Researcher: A tryptophan stands out among the strands of this site on a Methanosarcina cell surface protein.

The target sequence is: MGSSVQQSTAPASVDKVSTTAVKNGIATAYWLELQAYPSTNTRALWLNVDNDWRYLSKPSSNIETSVQNAFANPDVFQVKVWYSGQKIVGLVVMTK

The starting design, a 70-residue minibinder, is: QKFKLDKNTYKINLIEEDYNNHLIATPIGDNVYLKDVETGDIYVISKKDFVEFIEDGDYLLFLKKLKKVN

This is the structural model for those sequences.
Amino acid sequence: MGSSVQQSTAPASVDKVSTTAVKNGIATAYWLELQAYPSTNTRALWLNVDNDWRYLSKPSSNIETSVQNAFANPDVFQVKVWYSGQKIVGLVVMTK
Amino acid sequence: QKFKLDKNTYKINLIEEDYNNHLIATPIGDNVYLKDVETGDIYVISKKDFVEFIEDGDYLLFLKKLKKVN
């Protein structure tokens, strides 16, 4: 019995993402920014997709680990990336 | 390069500047269940719609098709 059905399933900021510019591709390389004190810059994960670097601000540690593991095992895993310009709007780490 | 859906967990990050959330996908039957690891929310989408998303689908359409189940 689905007595607690909720309609709000998407993040509130979904309407701000440009749908006309969203593309996807397979990442061929990654780069993790590390910032030493006293840097005020936030960490970013960069993924090379369609011959350009696309970034994800404030990646979770789980995403960092999954991406690192995927690139350590490229015969097994791939990273598919949805992006708008240089900004990553979604990614999936999946098997081949 | 056809996508093959299996038991493997897939990690999907819902990208907002203030979010650090991501979904782990588990295919069960004709559906894929996606758990948000930050909130514990669980979403469902049909396998057909999930595969269409993965193969070349619209990210926002994917988000609109997710239905919360908990």

How do they meet?

Modeller: Every structure and binding outcome here is computed rather than measured. The binder's first strand pairs with the target backbone at Leu91 and Val93, while binder Phe53 and Tyr59 rest against that tryptophan, Trp82. Each candidate is compared with the template, the best design so far.

Researcher: Do K11F and H22T together strengthen or weaken the complex?

Modeller: They are predicted to strengthen it, and both enter the template. On the binder's first strand, Lys11 bonds to target Ser66 and the Val93 backbone, whereas Phe11 lies against target Val92 in a shifted pose. On the second strand, Thr22 keeps the histidine's contact with target Asn62, adding Ile63 and a hydrogen bond to Ser60. Either substitution could be responsible.

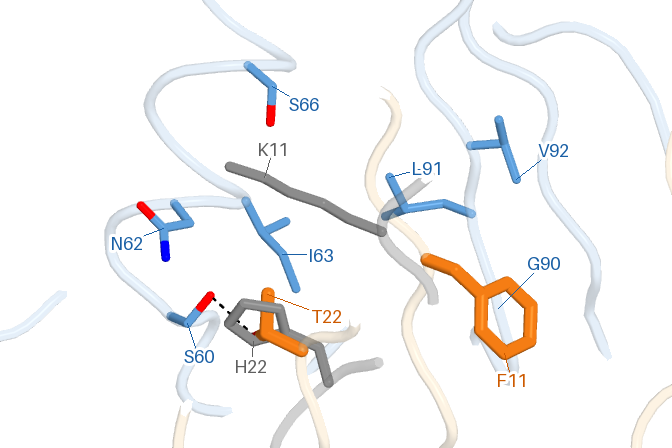
K11F and H22T, with old side chains gray and new ones orange, beside target Ser60, Asn62, Ser66 and Val92 in blue. These views use one predicted model apiece and draw its polar contacts as dashes; only those that persist from model to model count as bonds in the text.

Researcher: Does E16D disrupt association with the target?

Modeller: No, predicted association is about the same, and the template stays. The binder's loop residue Glu16 has no stable partner, and the shorter aspartate only grazes target Ser13 and Lys16 as the pose shifts.

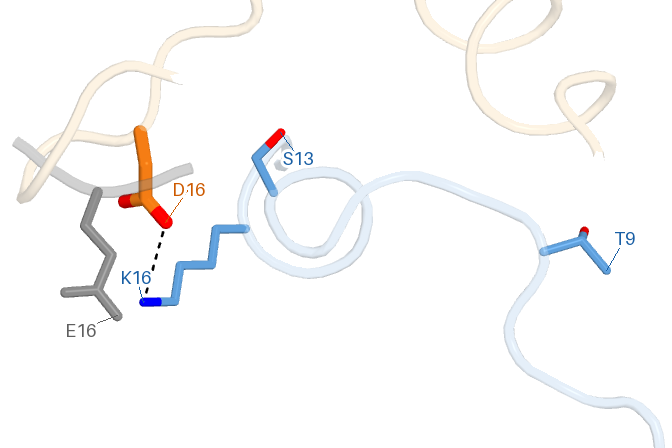
E16D with target Thr9, Ser13 and Lys16.

Researcher: Is K64V favourable or unfavourable for binding?

Modeller: Favourable in the prediction, so it is kept. Lys64, in the binder's second helix, brushes target Gly2 and Ser3, while valine makes no lasting contact. The benefit may be indirect: the pose shifts, and binder Asn8 and Thr9 gain hydrogen bonds to target Thr95.

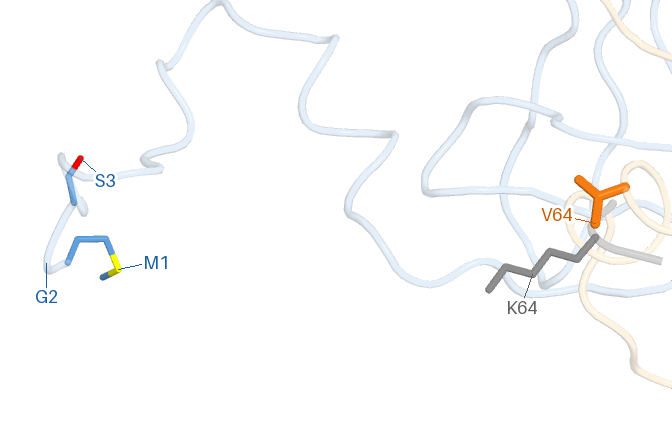
K64V with target Met1, Gly2 and Ser3.

Researcher: Does the I15W candidate bind more tightly than the template?

Modeller: No, it is expected to bind less tightly, so Ile15 stays. This first-strand isoleucine fits against target Leu56 and Gly90. Tryptophan finds no stable contact, and the binder moves, losing bonds to target Thr95. The indole ring is probably too bulky for that spot.

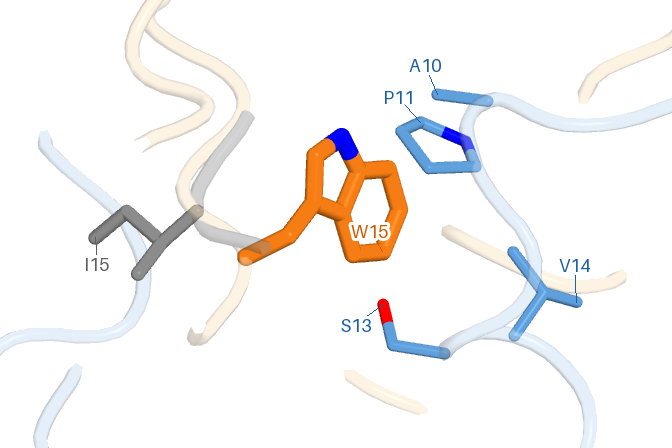
I15W, with the old binder laid onto the new pose, near target Ala10, Pro11, Ser13 and Val14.

Researcher: Does F11K strengthen or weaken the complex?

Modeller: It greatly weakens the modelled complex and is dropped. In the template, binder Phe11 pairs backbones with target Val93 and also lies against it. With lysine, no reliable binding arrangement emerges. The starting design has lysine here too, so the template may have come to depend on the ring's nonpolar packing.

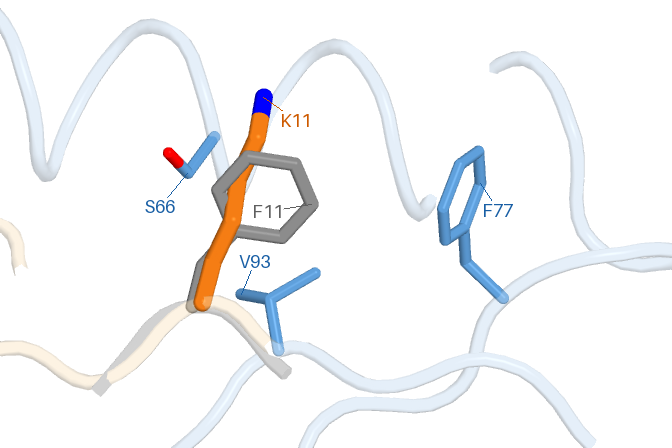
F11K, laid onto the template's pose, with target Ser66, Phe77 and Val93.

Researcher: Does F11S disrupt association?

Modeller: Yes, severely, according to the prediction, and Phe11 stays. Again the binder cannot be placed with confidence. Serine and lysine can both make backbone hydrogen bonds, which suggests that pairing with target Val93 needs support from a hydrophobic side chain.

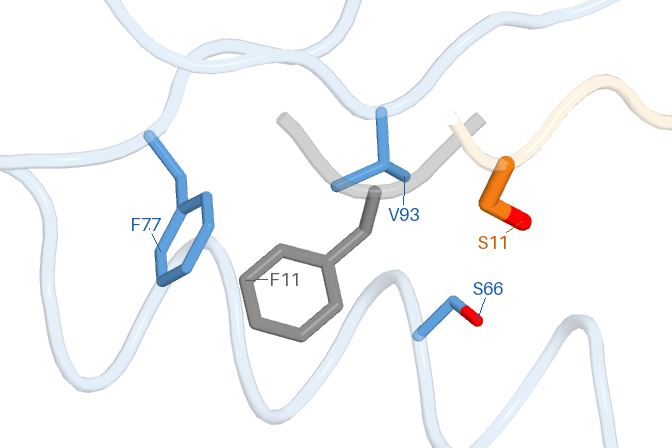
F11S with target Ser66, Phe77 and Val93.

Researcher: Are Y10F and V37A together favourable or unfavourable?

Modeller: Unfavourable for predicted binding, so the template is unchanged. Either ring at first-strand position 10 touches target Val92 and Met94, and either residue at loop position 37 only skims target Asn62. Elsewhere, binder Asp18 loses a salt bridge to target Lys58, and binder Asn20 a hydrogen bond to target Ser60. The contacts do not show which substitution is responsible.

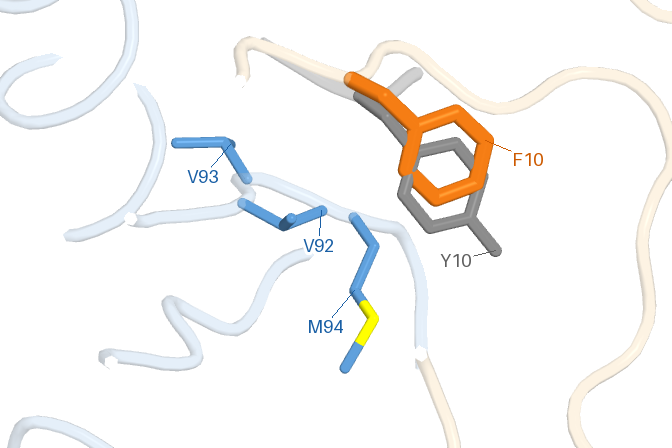
Y10F, with the old binder laid onto the new pose, beside target Val92, Val93 and Met94.

Researcher: Does the candidate with N8G, T9I, I12V and N20Q bind more tightly than the template?

Modeller: Yes, more tightly as modelled, and all four are carried forward. In the binder's loop, Gly8 gives up a hydrogen bond to target Thr95, but on the first strand Ile9 keeps the backbone bonds to that residue and adds packing. Binder Val12 touches target Val92, as isoleucine does.

On the second strand, Asn20 reaches target Ile63 and the Ser60 backbone. Glutamine, one carbon longer, also lies against target Leu56, Pro59 and Ser60 and bonds to the Lys58 backbone, although binder Asp18 loses its salt bridge. That reach plausibly helps, but no substitution can be credited alone.

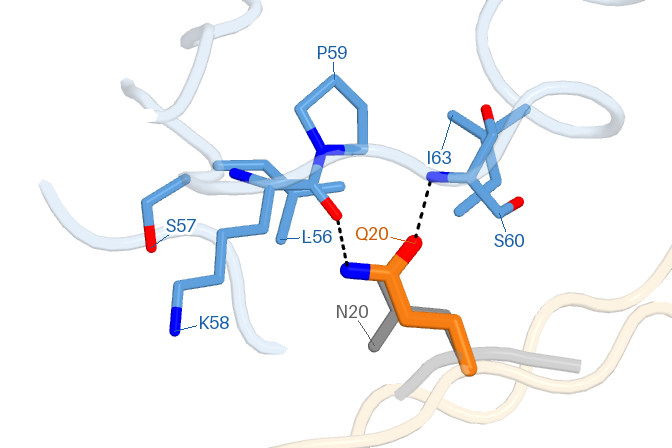
N20Q, with the old binder laid onto the new pose, beside target Leu56, Lys58, Pro59, Ser60 and Ile63.

Researcher: Do T22N and Y33P strengthen or weaken the complex?

Modeller: They are predicted to weaken it sharply, and neither is kept. Binder Thr22 sits against target Asn62, while binder Tyr33, on the third strand, has no regular target contact. The candidate has no dependable pose. Proline lacks a backbone NH and may break its strand, and asparagine suits strands less well than threonine, so either could harm the fold.

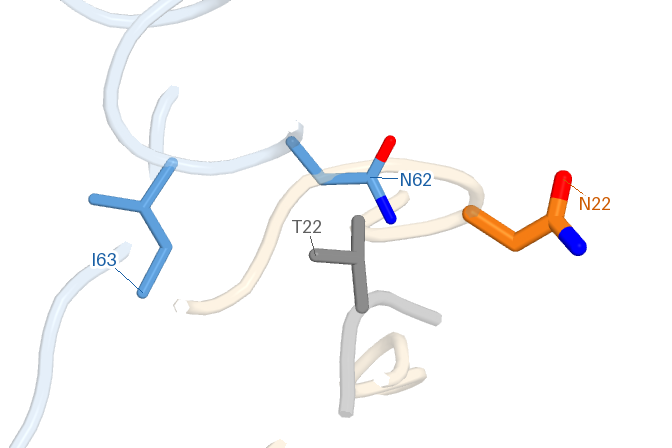
T22N, laid onto the template's pose, with target Asn62 and Ile63.

Researcher: Do V12G and Y33F disrupt association?

Modeller: Yes, computed association suffers badly, and both are discarded. No convincing pose remains. Glycine removes the binder side chain that meets target Val92 and may loosen the pairing strand. That seems a likelier cause than losing a hydroxyl at binder position 33, but the effects are not separated.

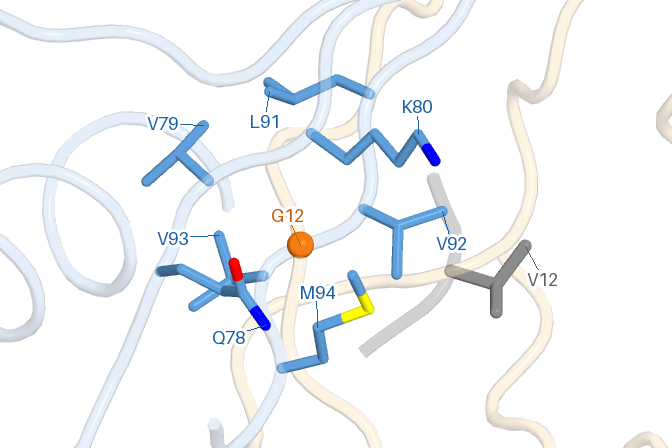
V12G, laid onto the template's pose, with target Leu91, Val92, Val93 and Met94.

Researcher: Is Q20E favourable or unfavourable?

Modeller: Strongly unfavourable in the prediction, so Gln20 stays. Glutamate still bonds to target Ser60 in a shifted pose, but loses Leu56, Pro59, Ile63 and the Lys58 backbone. The two side chains are similar in size, so the likely problem is chemical: a carboxylate cannot donate a hydrogen bond to a backbone carbonyl, and its charge is costly to bury.

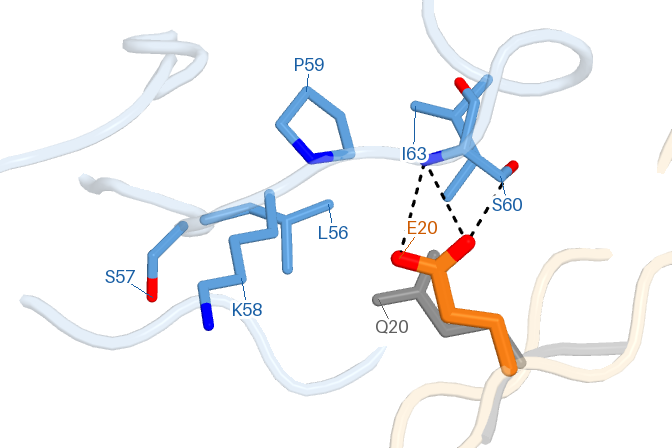
Q20E with target Leu56, Lys58, Pro59, Ser60 and Ile63.

Researcher: Does the candidate with Y10F alone bind more tightly than the template?

Modeller: Yes, tighter binding is predicted, and it becomes the template. Both rings rest on target Met94, but the pose shifts and the backbone of binder Lys2 gains a hydrogen bond to target Gln78. Shedding the hydroxyl may suit the nonpolar methionine. This casts suspicion on V37A in the earlier pair, though the template has also changed since then.

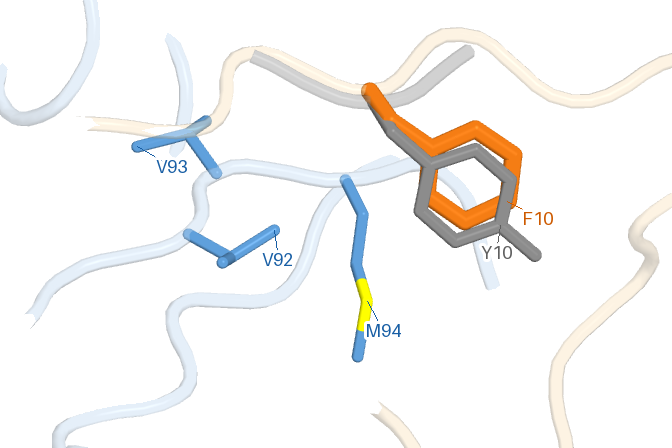
Y10F with target Val92, Val93 and Met94.

Researcher: Do I9M, V37L, F53V and I54V strengthen or weaken the complex?

Modeller: They weaken the modelled complex greatly, and none is kept. In the template, Ile9 pairs with target Thr95 and Val37 grazes target Asn62. From the binder's first helix, Phe53 covers target Trp82 and Val92, and Ile54 covers target Val92 and Met94. The candidate has no trustworthy pose. Smaller valines may leave that hydrophobic patch underfilled, though the other substitutions could contribute.

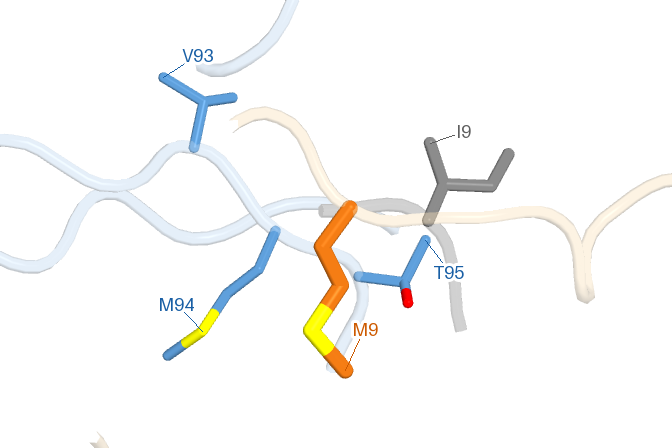
I9M, laid onto the template's pose, with target Val93, Met94 and Thr95.

Researcher: Does E55Y disrupt association?

Modeller: Yes, a large disruption is predicted, so Glu55 stays. Either residue at this first-helix position bonds through its backbone to target Lys80, so the local contact does not explain the result. The pose shifts, however, and the binder's backbone loses bonds to target Gln78 and Thr95. Losing a negative charge near the lysine might also matter.

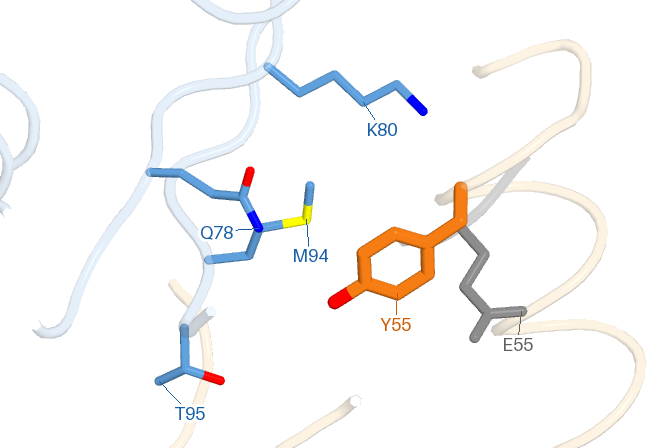
E55Y with target Gln78, Lys80, Met94 and Thr95.

Researcher: Is V69I favourable or unfavourable?

Modeller: Neither; it looks neutral in the prediction and is not adopted. Neither side chain, in a loop near the binder's end, holds a contact with the target. Binder Lys2 loses its bond to target Gln78 at no evident cost.

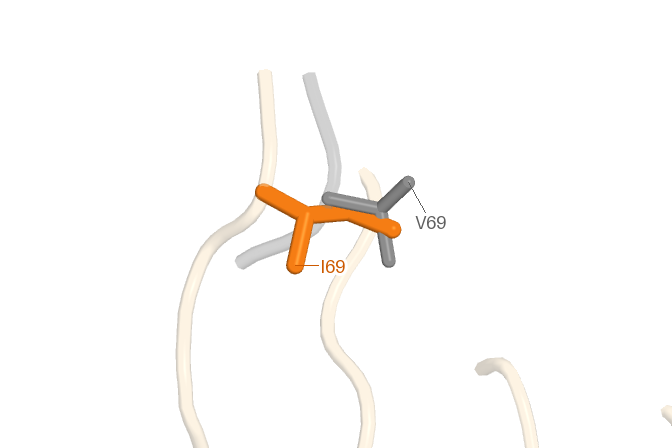
V69I, with no target residue close enough to draw.

Researcher: Does the K2L candidate bind more tightly than the template?

Modeller: No, it is expected to bind about as tightly, and Lys2 stays. Leucine in this binder loop loses the backbone bond to target Gln78 and finds no replacement, again suggesting that this bond contributes little.

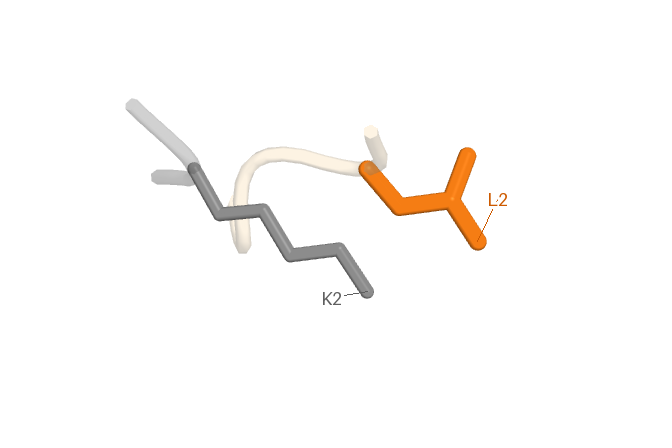
K2L, with the old binder laid onto the new pose and no target residue close enough to draw.

Researcher: Which design is best overall?

Modeller: The one carrying N8G, T9I, Y10F, K11F, I12V, N20Q, H22T and K64V. Its predicted binding is far better than the starting design's, and its interface is modelled with confidence.

Its sequence is: QKFKLDKGIFFVNLIEEDYQNTLIATPIGDNVYLKDVETGDIYVISKKDFVEFIEDGDYLLFLVKLKKVN

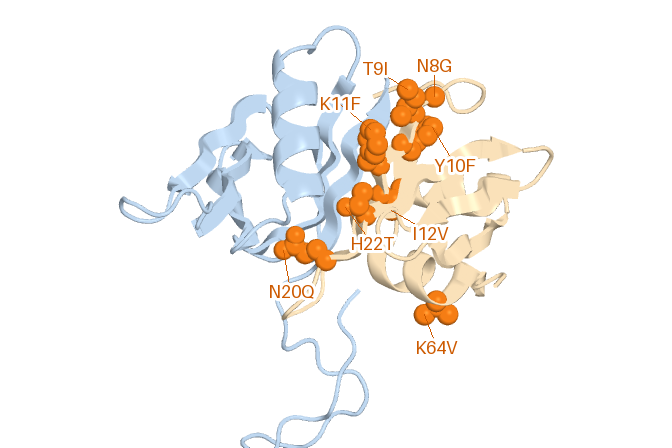
The whole final complex, with the target pale blue, the binder pale orange and the side chains that differ from the start as orange spheres.

Researcher: What does this target want from a binder?

Modeller: The predictions favour a strand that pairs with target Thr95, Val93 and Leu91 through binder Ile9, Phe11 and Asn13. Nonpolar side chains support it: phenylalanine at binder positions 10 and 11, and compact branched residues at 9, 12 and 15. Beside it, they favour neutral Gln20 reaching the target's Lys58 to Ser60 loop, with binder Thr22 against target Asn62. Large hydrophobic binder residues, Phe53, Ile54 and Tyr59, cover the target surface around Trp82, Val89, Val92 and Met94, and binder Glu17 retains a salt bridge to target Lys87.

In the binder, the predictions disfavour lysine or serine at 11, tryptophan at 15, glutamate at 20 and tyrosine at 55. Glycine or proline in the strands and smaller side chains at 53 and 54 also look risky, though that evidence comes only from combined substitutions.